An aspartate midway along a helix stands out at this site, a negative charge beside a patch of largely nonpolar side chains. The target is a nucleotidyltransferase domain-containing protein from Nitrospirales, and the binder is an antibody Fv. Every structure here is modeled, and every verdict on binding is a prediction drawn from those models, not a measurement.

Target sequence: MSTVAEDVIAKVTDAIVKTSHPLKIILFGSAARGEAGASSDLDFLIISDCSFNASRSRRRELGNIHRSLSDIKIPIDVLLYSKQEFDEWKDSINHVIARANREGKVVYERS

Starting antibody: VH: EVQLQQSGPELEKPGASVKISCKASGYTSILYVDNWVKQSNGKSLEWIGNIKPDTGKTSYNQKFKGRATLTVDKSSSTAYMQLKSLTSEDSAVYYCARGFFIFGRLLYWGQGTTLTVSS VL: DIQMTQSPASLSASVGETVTITCRASKNIDKNLAWYQQKQGKSPQLLVYNANRLREGVPSRFSGSGSGTQFSLKINSLQPEDFGSYYCQHTLNLPYTFGGGTKLEIK

Backbone model:
């Protein structure tokens, strides 16, 4: 993985924490394995401490996150789930949450 | 760009303690970890330990555990390494080096601090 | 702890020559290996990470190779600024350990 990609991972993580105040952020995919090239996507799973509803929209929160990342040139994939959703699927065989939980690197966790 | 500026040379006697500083400037991140590396006789490199600037969490090489203490002052962006019970074998150049805690490579290096321990 | 054995300890070469430095790990570290260059009187600087990836700004005459336990750093067409010391480091787990270094001197 290039040092440029490392700087991007740091900037993305910092922006997500400031924007969403999440419970946990997991980097997964090729970047978590150290295999990301210049054209590789960076994949982040974000775990929120609150459920999503009419007053706290998943789509609106993702929009805010993407706006905070507007200066980033590398493609960034962000998946946003509640803690309840994460706990429901984290031990599944084929769910993206379970893959991220098994294969990812935790880059942020609220203490 | 991150820059690391270390404190100046130290001259100490056996049995004393020393505290070396490493001030970071430039971009900061919750992903950074500050490592300390000893260079003996201008050649041998040894990893002493690291500390996360945002949390203060430390990890130590067993060879230095109990004698080295790593701390941070987040308000001044400064990391410190204290080394106690000095012997002549502690005479070396000490580097701080910053990288991401999820990768082990040392991306940014301070200029080094020379410690001389002599009776 | 993982031991890193680096060879040769010193090497003399002329500008324009090609040299190879090797590093062996005491256990399988996959591609978790970094190379550093240290010029006389300066701090080490990262050259290569993940065994074969060049840090941004490092000239393409440098190349890293290997995986598992055997690794090499190759410097093609040596330039005056390439002389100095080189270190490998495993990045697999704590504690990190370094090879003994290779001093590359002008012939």
């Amino acid at each position: 993985m290039s040092t440029v990609a490392e700087d991007v991972i740091a900037k993305v993580t910092d922006a997500i924490v400031k924007t969403s105040h999440p419970l946990k952020i997991i980097l997964f995919g090729s970047a978590a394995r150290g295999e990301a090239g210049a054209s590789s996507d960076l994949d982040f799973l974000i775990i929120s401490d609150c459920s999503f509803n009419a007053s706290r929209s998943r789509r609106r929160e993702l929009g805010n996150i993407h706006r905070s990342l507007s200066d980033i040139k590398i493609p960034i994939d962000v998946l946003l789930y509640s803690k309840q959703e994460f706990d429901e699927w984290k031990d599944s065989i084929n769910h993206v949450i379970a893959r991220a939980n098994r294969e990812g690197k935790v880059v942020y966790e609220r203490s | 760009e991150v820059q690391l500026q270390q404190s100046g040379p130290e001259l100490e006697k056996p049995g004393a303690s020393v505290k070396i500083s490493c001030k970071a400037s430039g971009y900061t991140s919750i992903l950074y970890v500050d490592n300390w590396v000893k260079q003996s006789n201008g050649k041998s490199l040894e990893w002493i330990g690291n500390i996360k600037p945002d949390t203060g969490k430390t990890s130590y090489n067993q060879k230095f555990k109990g004698r080295a203490t790593l701390t941070v002052d987040k308000s001044s962006s400064t990391a410190y390494m204290q080394l106690k019970s000095l012997t002549s074998e502690d005479s070396a150049v000490y580097y701080c080096a910053r990288g991401f805690f999820i990768f082990g490579r040392l991306l940014y290096w301070g200029q080094g601090t020379t410690l001389t321990v002599s009776s | 702890d993982i031991q890193m054995t680096q060879s040769p300890a010193s090497l003399s070469a002329s500008v324009g020559e090609t040299v190879t430095i090797t590093c062996r790990a005491s256990k399988n570290i996959d591609k978790n290996l970094a190379w550093y260059q240290q010029k006389q009187g300066k701090s080490p600087q990262l050259l290569v990470y993940n065994a074969n990836r060049l840090r941004e700004g490092v000239p393409s005459r440098f190349s890293g190779s290997g995986s598992g336990t055997q690794f090499s750093l190759k410097i093609n067409s040596l330039q005056p600024e390439d002389f100095g010391s080189y270190y490998c480091q495993h990045t697999l787990n704590l504690p990190y350990t370094f090879g003994g270094g290779t001093k590359l001197e002008i012939k």

Binder residues carry H: for the heavy chain or L: for the light, while target residues have no prefix. Numbering is sequential along each chain. Each change is made to the incumbent, the best design so far.

## Design 1: H:S29I

H:Ser29, in CDR-H1, rests against Ala10 and hydrogen-bonds to Asp14. What does isoleucine do here? It is predicted to impair binding, and the starting design stays. The complex cannot be modeled reliably; a larger, nonpolar side chain may fit poorly beside the aspartate.

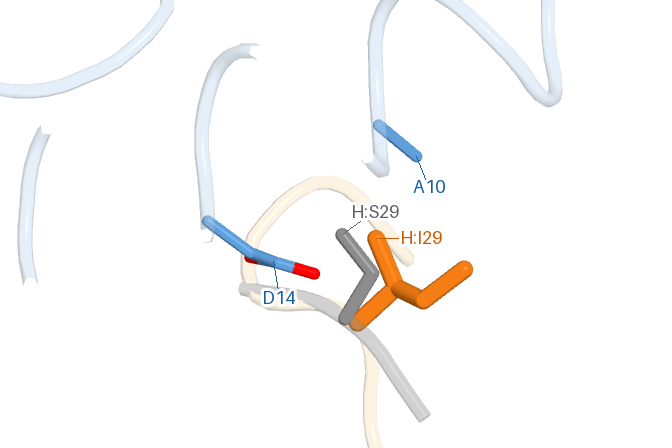
H:S29I laid onto the earlier pose, with the old side chain gray, the new one orange, and target Ala10 and Asp14 blue. Only one of the repeated predictions is pictured each time, with dashes for its possible hydrogen bonds; the description keeps to bonds found in a majority of the models.

## Design 2: L:Y49F

Framework residue L:Tyr49 lies against Met1 and Ser2 and hydrogen-bonds to their backbone. What happens without its hydroxyl? Predicted binding is about the same, so tyrosine stays. Phenylalanine keeps only the Met1 packing, suggesting that those hydrogen bonds add little.

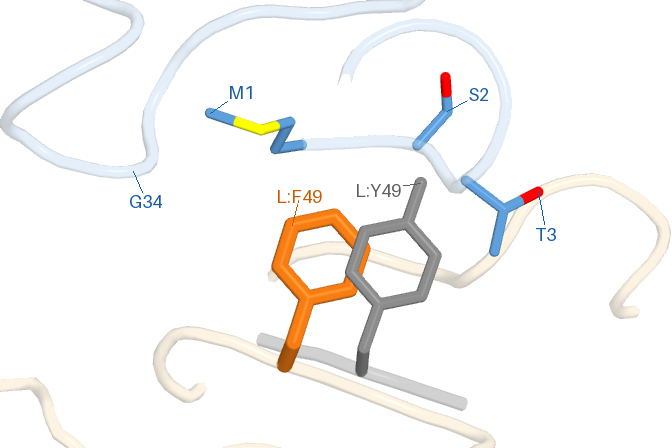
L:Y49F with target Met1, Ser2, Thr3 and Gly34.

## Design 3: H:L31G

H:Leu31, in CDR-H1, nestles among Ile9, Ala10, Thr13 and Val107. How does glycine fare? The change is computed to be unfavorable and is dropped. No dependable binding arrangement emerges, plausibly because removing the side chain leaves this hydrophobic patch uncovered.

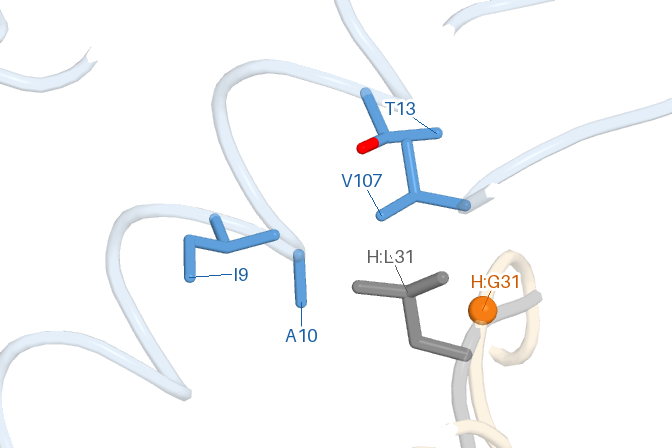
H:L31G with target Ile9, Ala10, Thr13 and Val107.

## Design 4: H:S29L

Back at H:Ser29, which contacts Ala10 and Asp14, what about leucine, branched farther from the backbone than isoleucine? Predicted binding is weaker, and serine remains. The antibody's placement is uncertain, but excess bulk and a missing hydroxyl are again plausible causes.

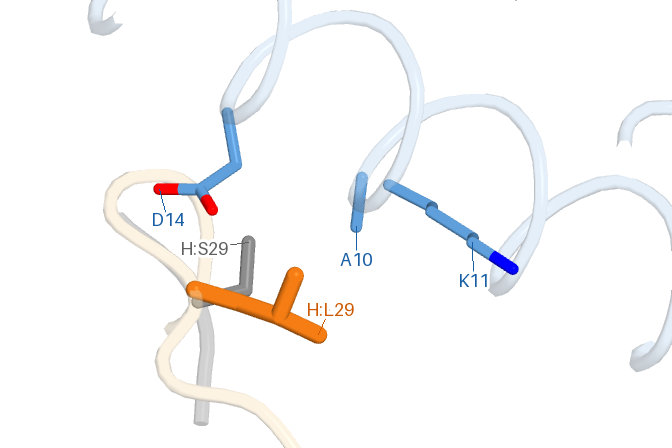
H:S29L with target Ala10, Lys11 and Asp14.

## Design 5: L:R55Y

L:Arg55, in CDR-L2, only grazes Thr3. What comes of trading its charge for an aromatic ring? The predicted effect is neutral, and the incumbent stands. Tyrosine brushes Ser2 and Thr3, while H:Phe103 gains Ile9 and H:Leu107 loses Thr3. This position seems too peripheral to matter much.

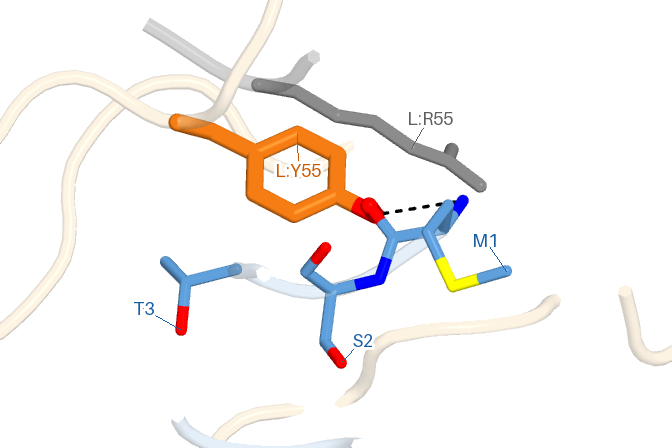
L:R55Y with target Met1, Ser2 and Thr3.

## Design 6: H:Y108R

H:Tyr108, in CDR-H3, makes glancing contact with Asp7. How does arginine compare? This design is predicted to bind more tightly and becomes the incumbent.

H:Arg108 forms a salt bridge with Asp7, the likely source of the gain, since a long, positive side chain suits an exposed carboxylate. Elsewhere, H:Phe103 meets Gly34, L:Glu56 hydrogen-bonds to Thr3, and H:Leu107 leaves Thr3.

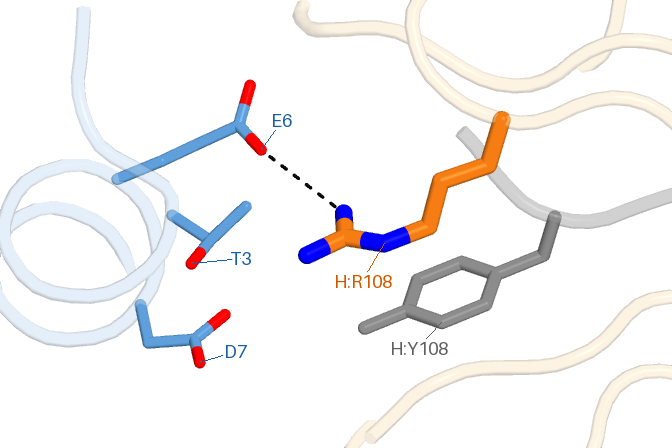
H:Y108R with target Thr3, Glu6 and Asp7.

## Design 7: H:R105Q

H:Arg105, in CDR-H3, pairs with Glu6 in the starting model but hydrogen-bonds to the Gly34 backbone in the incumbent. What if it becomes glutamine? The predicted effect is negative, so arginine stays.

Glutamine holds no lasting target contact, perhaps for want of reach or charge. H:Phe103 loses Gly34 and L:Glu56 loses Thr3. New contacts, from H:Leu107 to Glu6 and from L:Arg53 to the Glu35 backbone, apparently do not compensate.

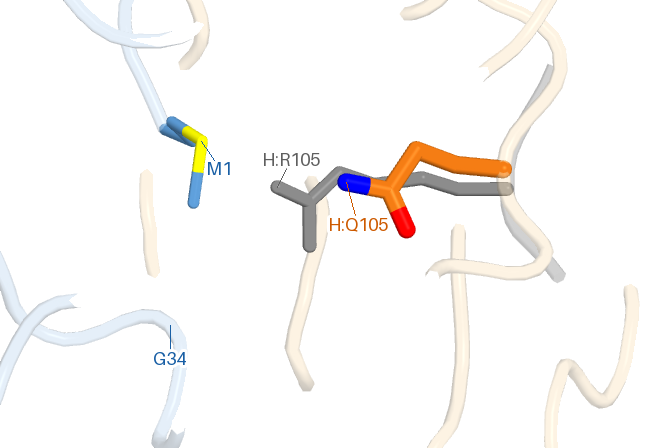
H:R105Q with target Met1 and Gly34.

## Design 8: H:F103I

H:Phe103, in CDR-H3, presses against Met1, Gly34 and Lys105. How does another hydrophobic residue, isoleucine, serve? Predicted binding is much weaker, and the change is discarded. No trustworthy complex results; a broad, flat ring may span these separate stretches of the target as a compact, branched side chain cannot.

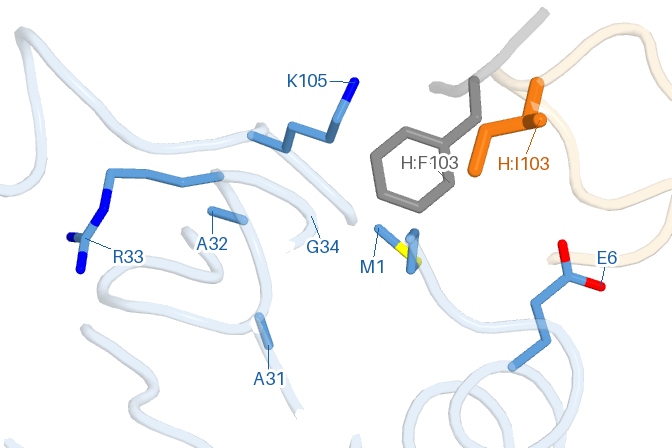
H:F103I with target residues including Met1, Glu6, Gly34 and Lys105.

## Design 9: H:R105T

What happens when threonine replaces H:Arg105, the partner of the Gly34 backbone? The design is predicted to bind more weakly and is set aside. Threonine finds no stable partner. Again H:Leu107 gains Glu6, while H:Phe103 loses Gly34 and L:Glu56 loses Thr3. Both replacements are shorter and neutral, so polarity alone seems insufficient.

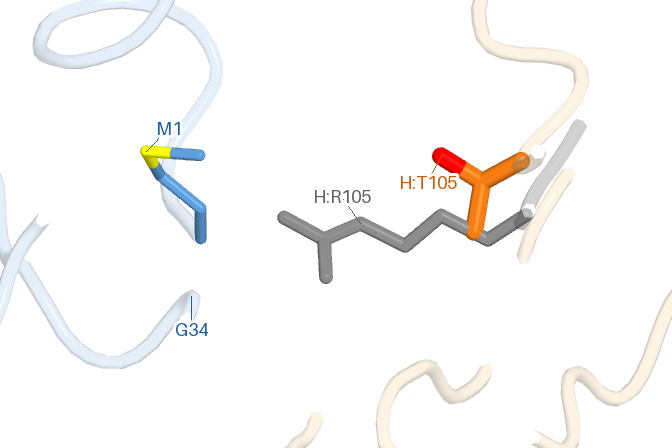
H:R105T with target Met1 and Gly34.

## Design 10: H:F100P

H:Phe100, in CDR-H3, covers Glu6, Ile9 and Ala10 on the helix. What does proline bring? It is computed to be strongly unfavorable and is not kept. The bound arrangement is uncertain. Proline restricts the backbone and offers less surface, so it may both distort the loop and uncover the helix.

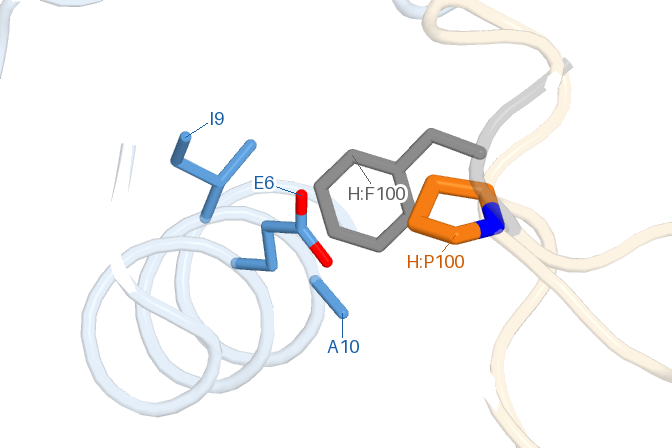
H:F100P with target Glu6, Ile9 and Ala10.

## Design 11: H:L31Y

H:Leu31 still sits among Ile9, Ala10, Thr13 and Val107. What follows from enlarging it to tyrosine? The change is predicted to impair binding severely, and leucine stays. The model offers no reliable contacts. Taken with glycine, the result suggests a hollow that needs filling but has limited room.

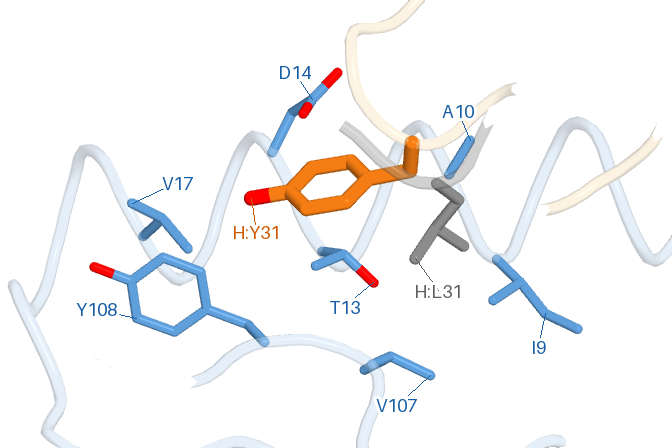
H:L31Y with target residues including Ile9, Ala10, Thr13 and Val107.

## Design 12: H:F100L

H:Phe100 lays its ring over Glu6, Ile9 and Ala10. How does leucine do in its place? The predicted effect is positive, and the change joins H:Y108R in the incumbent.

Leucine keeps Glu6 and Ile9 but gives up Ala10. H:Phe103 gains Glu6 and loses Gly34, H:Leu107 gains Thr3 and Glu6, and L:Glu56 loses its bond to Thr3. A smaller hydrophobic residue without proline's constraint may let the loop settle better against the helix.

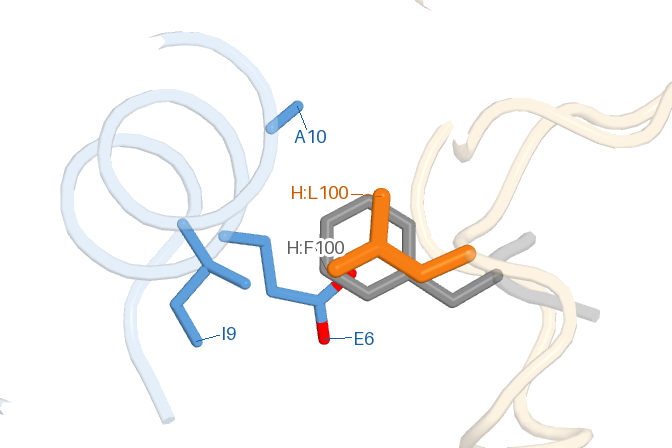
H:F100L with target Glu6, Ile9 and Ala10.

## Design 13: H:Y32R

H:Tyr32, in CDR-H1, hydrogen-bonds to Asp7 and leans on Ala10. What does arginine do from this position? Predicted binding is far weaker, and the incumbent holds.

Arginine makes a salt bridge with Asp7 but abandons Ala10. Because H:Arg108 already pairs with that aspartate, another positive charge may add too little to repay the lost ring packing.

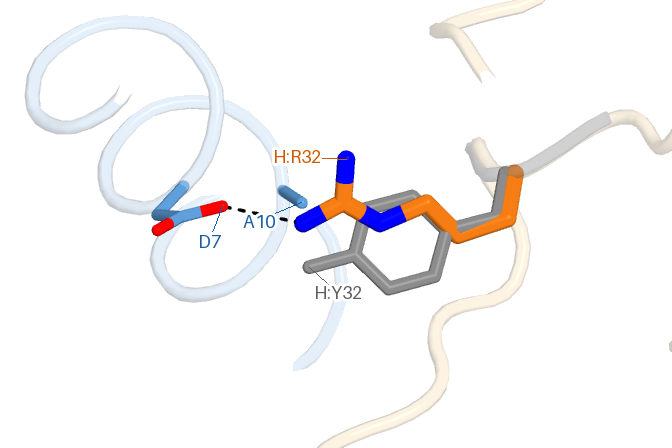
H:Y32R with target Asp7 and Ala10.

## Design 14: H:F101W

H:Phe101, in CDR-H3, rests on Val107 in a target strand. What difference does tryptophan make? It is predicted to improve binding and is carried forward. The partner is still Val107, so the contacts alone do not explain the gain; the larger ring may cover the valine more fully.

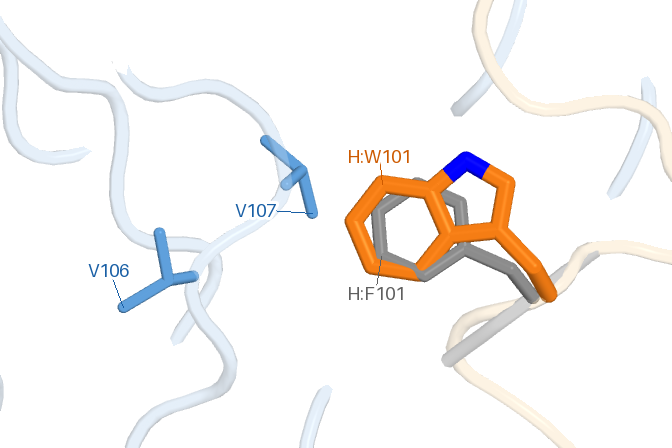
H:F101W with target Val106 and Val107.

## Design 15: H:W101K

With H:Trp101 now on Val107, what is the effect of lysine? The design is predicted to bind much more weakly, so tryptophan remains.

Lysine makes no persistent target contact. H:Tyr27 also loses its packing against Asp14, and H:Ile102 its backbone hydrogen bond to Lys105. A flexible, charged side chain is probably a poor match for a surface that suits aromatic rings.

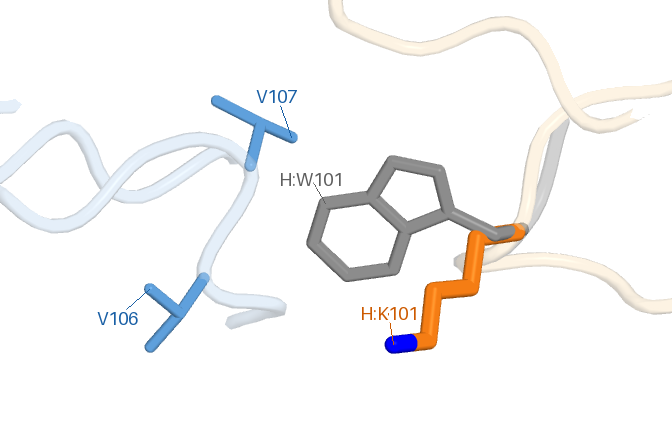
H:W101K with target Val106 and Val107.

## Design 16: H:S29T

H:Ser29 now touches Ala10 and hydrogen-bonds to both its backbone and Asp14. What does threonine, with the same hydroxyl and an added methyl, do? The predicted effect is strongly negative, and serine is retained.

Threonine keeps serine's contacts, yet H:Tyr27 loses its packing and hydrogen bond with Asp14, and H:Ile102 loses its backbone bond to Lys105. The methyl may displace its neighbors. Limited space would account for all three replacements tried here.

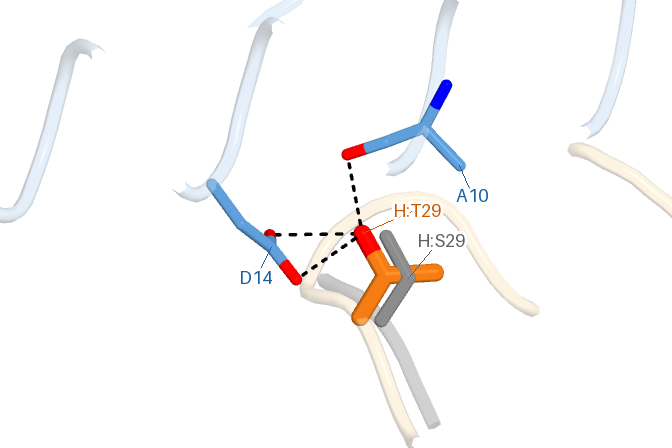
H:S29T with target Ala10 and Asp14.

## What the target wants

The best design is design 14, carrying H:F100L + H:F101W + H:Y108R. Its interface is modeled with confidence, and it is predicted to bind far more tightly than the starting antibody.

Final antibody: VH: EVQLQQSGPELEKPGASVKISCKASGYTSILYVDNWVKQSNGKSLEWIGNIKPDTGKTSYNQKFKGRATLTVDKSSSTAYMQLKSLTSEDSAVYYCARGLWIFGRLLRWGQGTTLTVSS VL: DIQMTQSPASLSASVGETVTITCRASKNIDKNLAWYQQKQGKSPQLLVYNANRLREGVPSRFSGSGSGTQFSLKINSLQPEDFGSYYCQHTLNLPYTFGGGTKLEIK

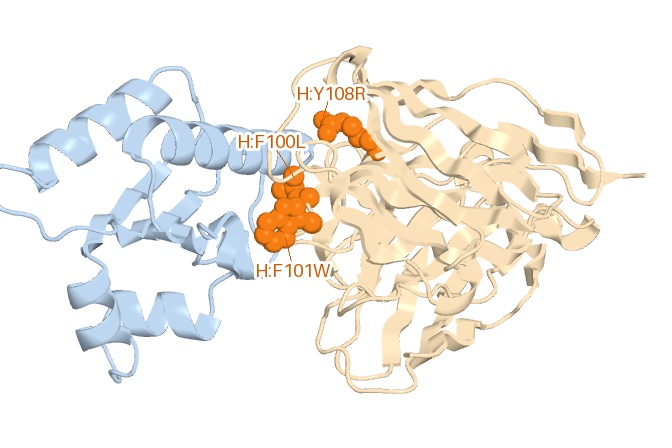
The final complex, with the target pale blue, the binder pale orange, and the side chains of H:F100L + H:F101W + H:Y108R as orange spheres.

In CDR-H1, the predictions favor a close fit to the helix: small, polar H:Ser29 alongside H:Tyr27 at Asp14, medium-sized H:Leu31 in the hydrophobic patch, and H:Tyr32 spanning Asp7 and Ala10.

In CDR-H3, they favor aliphatic H:Leu100 against Glu6 and Ile9, a large ring at H:Trp101 over Val107, and aromatic H:Phe103 between Met1 and Lys105. Long, positive side chains serve the helix's acids, with H:Arg105 pairing with Glu6 and H:Arg108 with Asp7 in the final model. The light chain appears more tolerant at the two positions tried.

The predictions argue against enlarging H:Ser29, stripping H:Leu31 or giving it a bulky ring, putting proline in place of H:Leu100, and removing the ring of H:Phe103. They also disfavor a shorter, neutral substitute for H:Arg105 and a positive charge in place of H:Trp101 or H:Tyr32, even when that charge finds a salt bridge.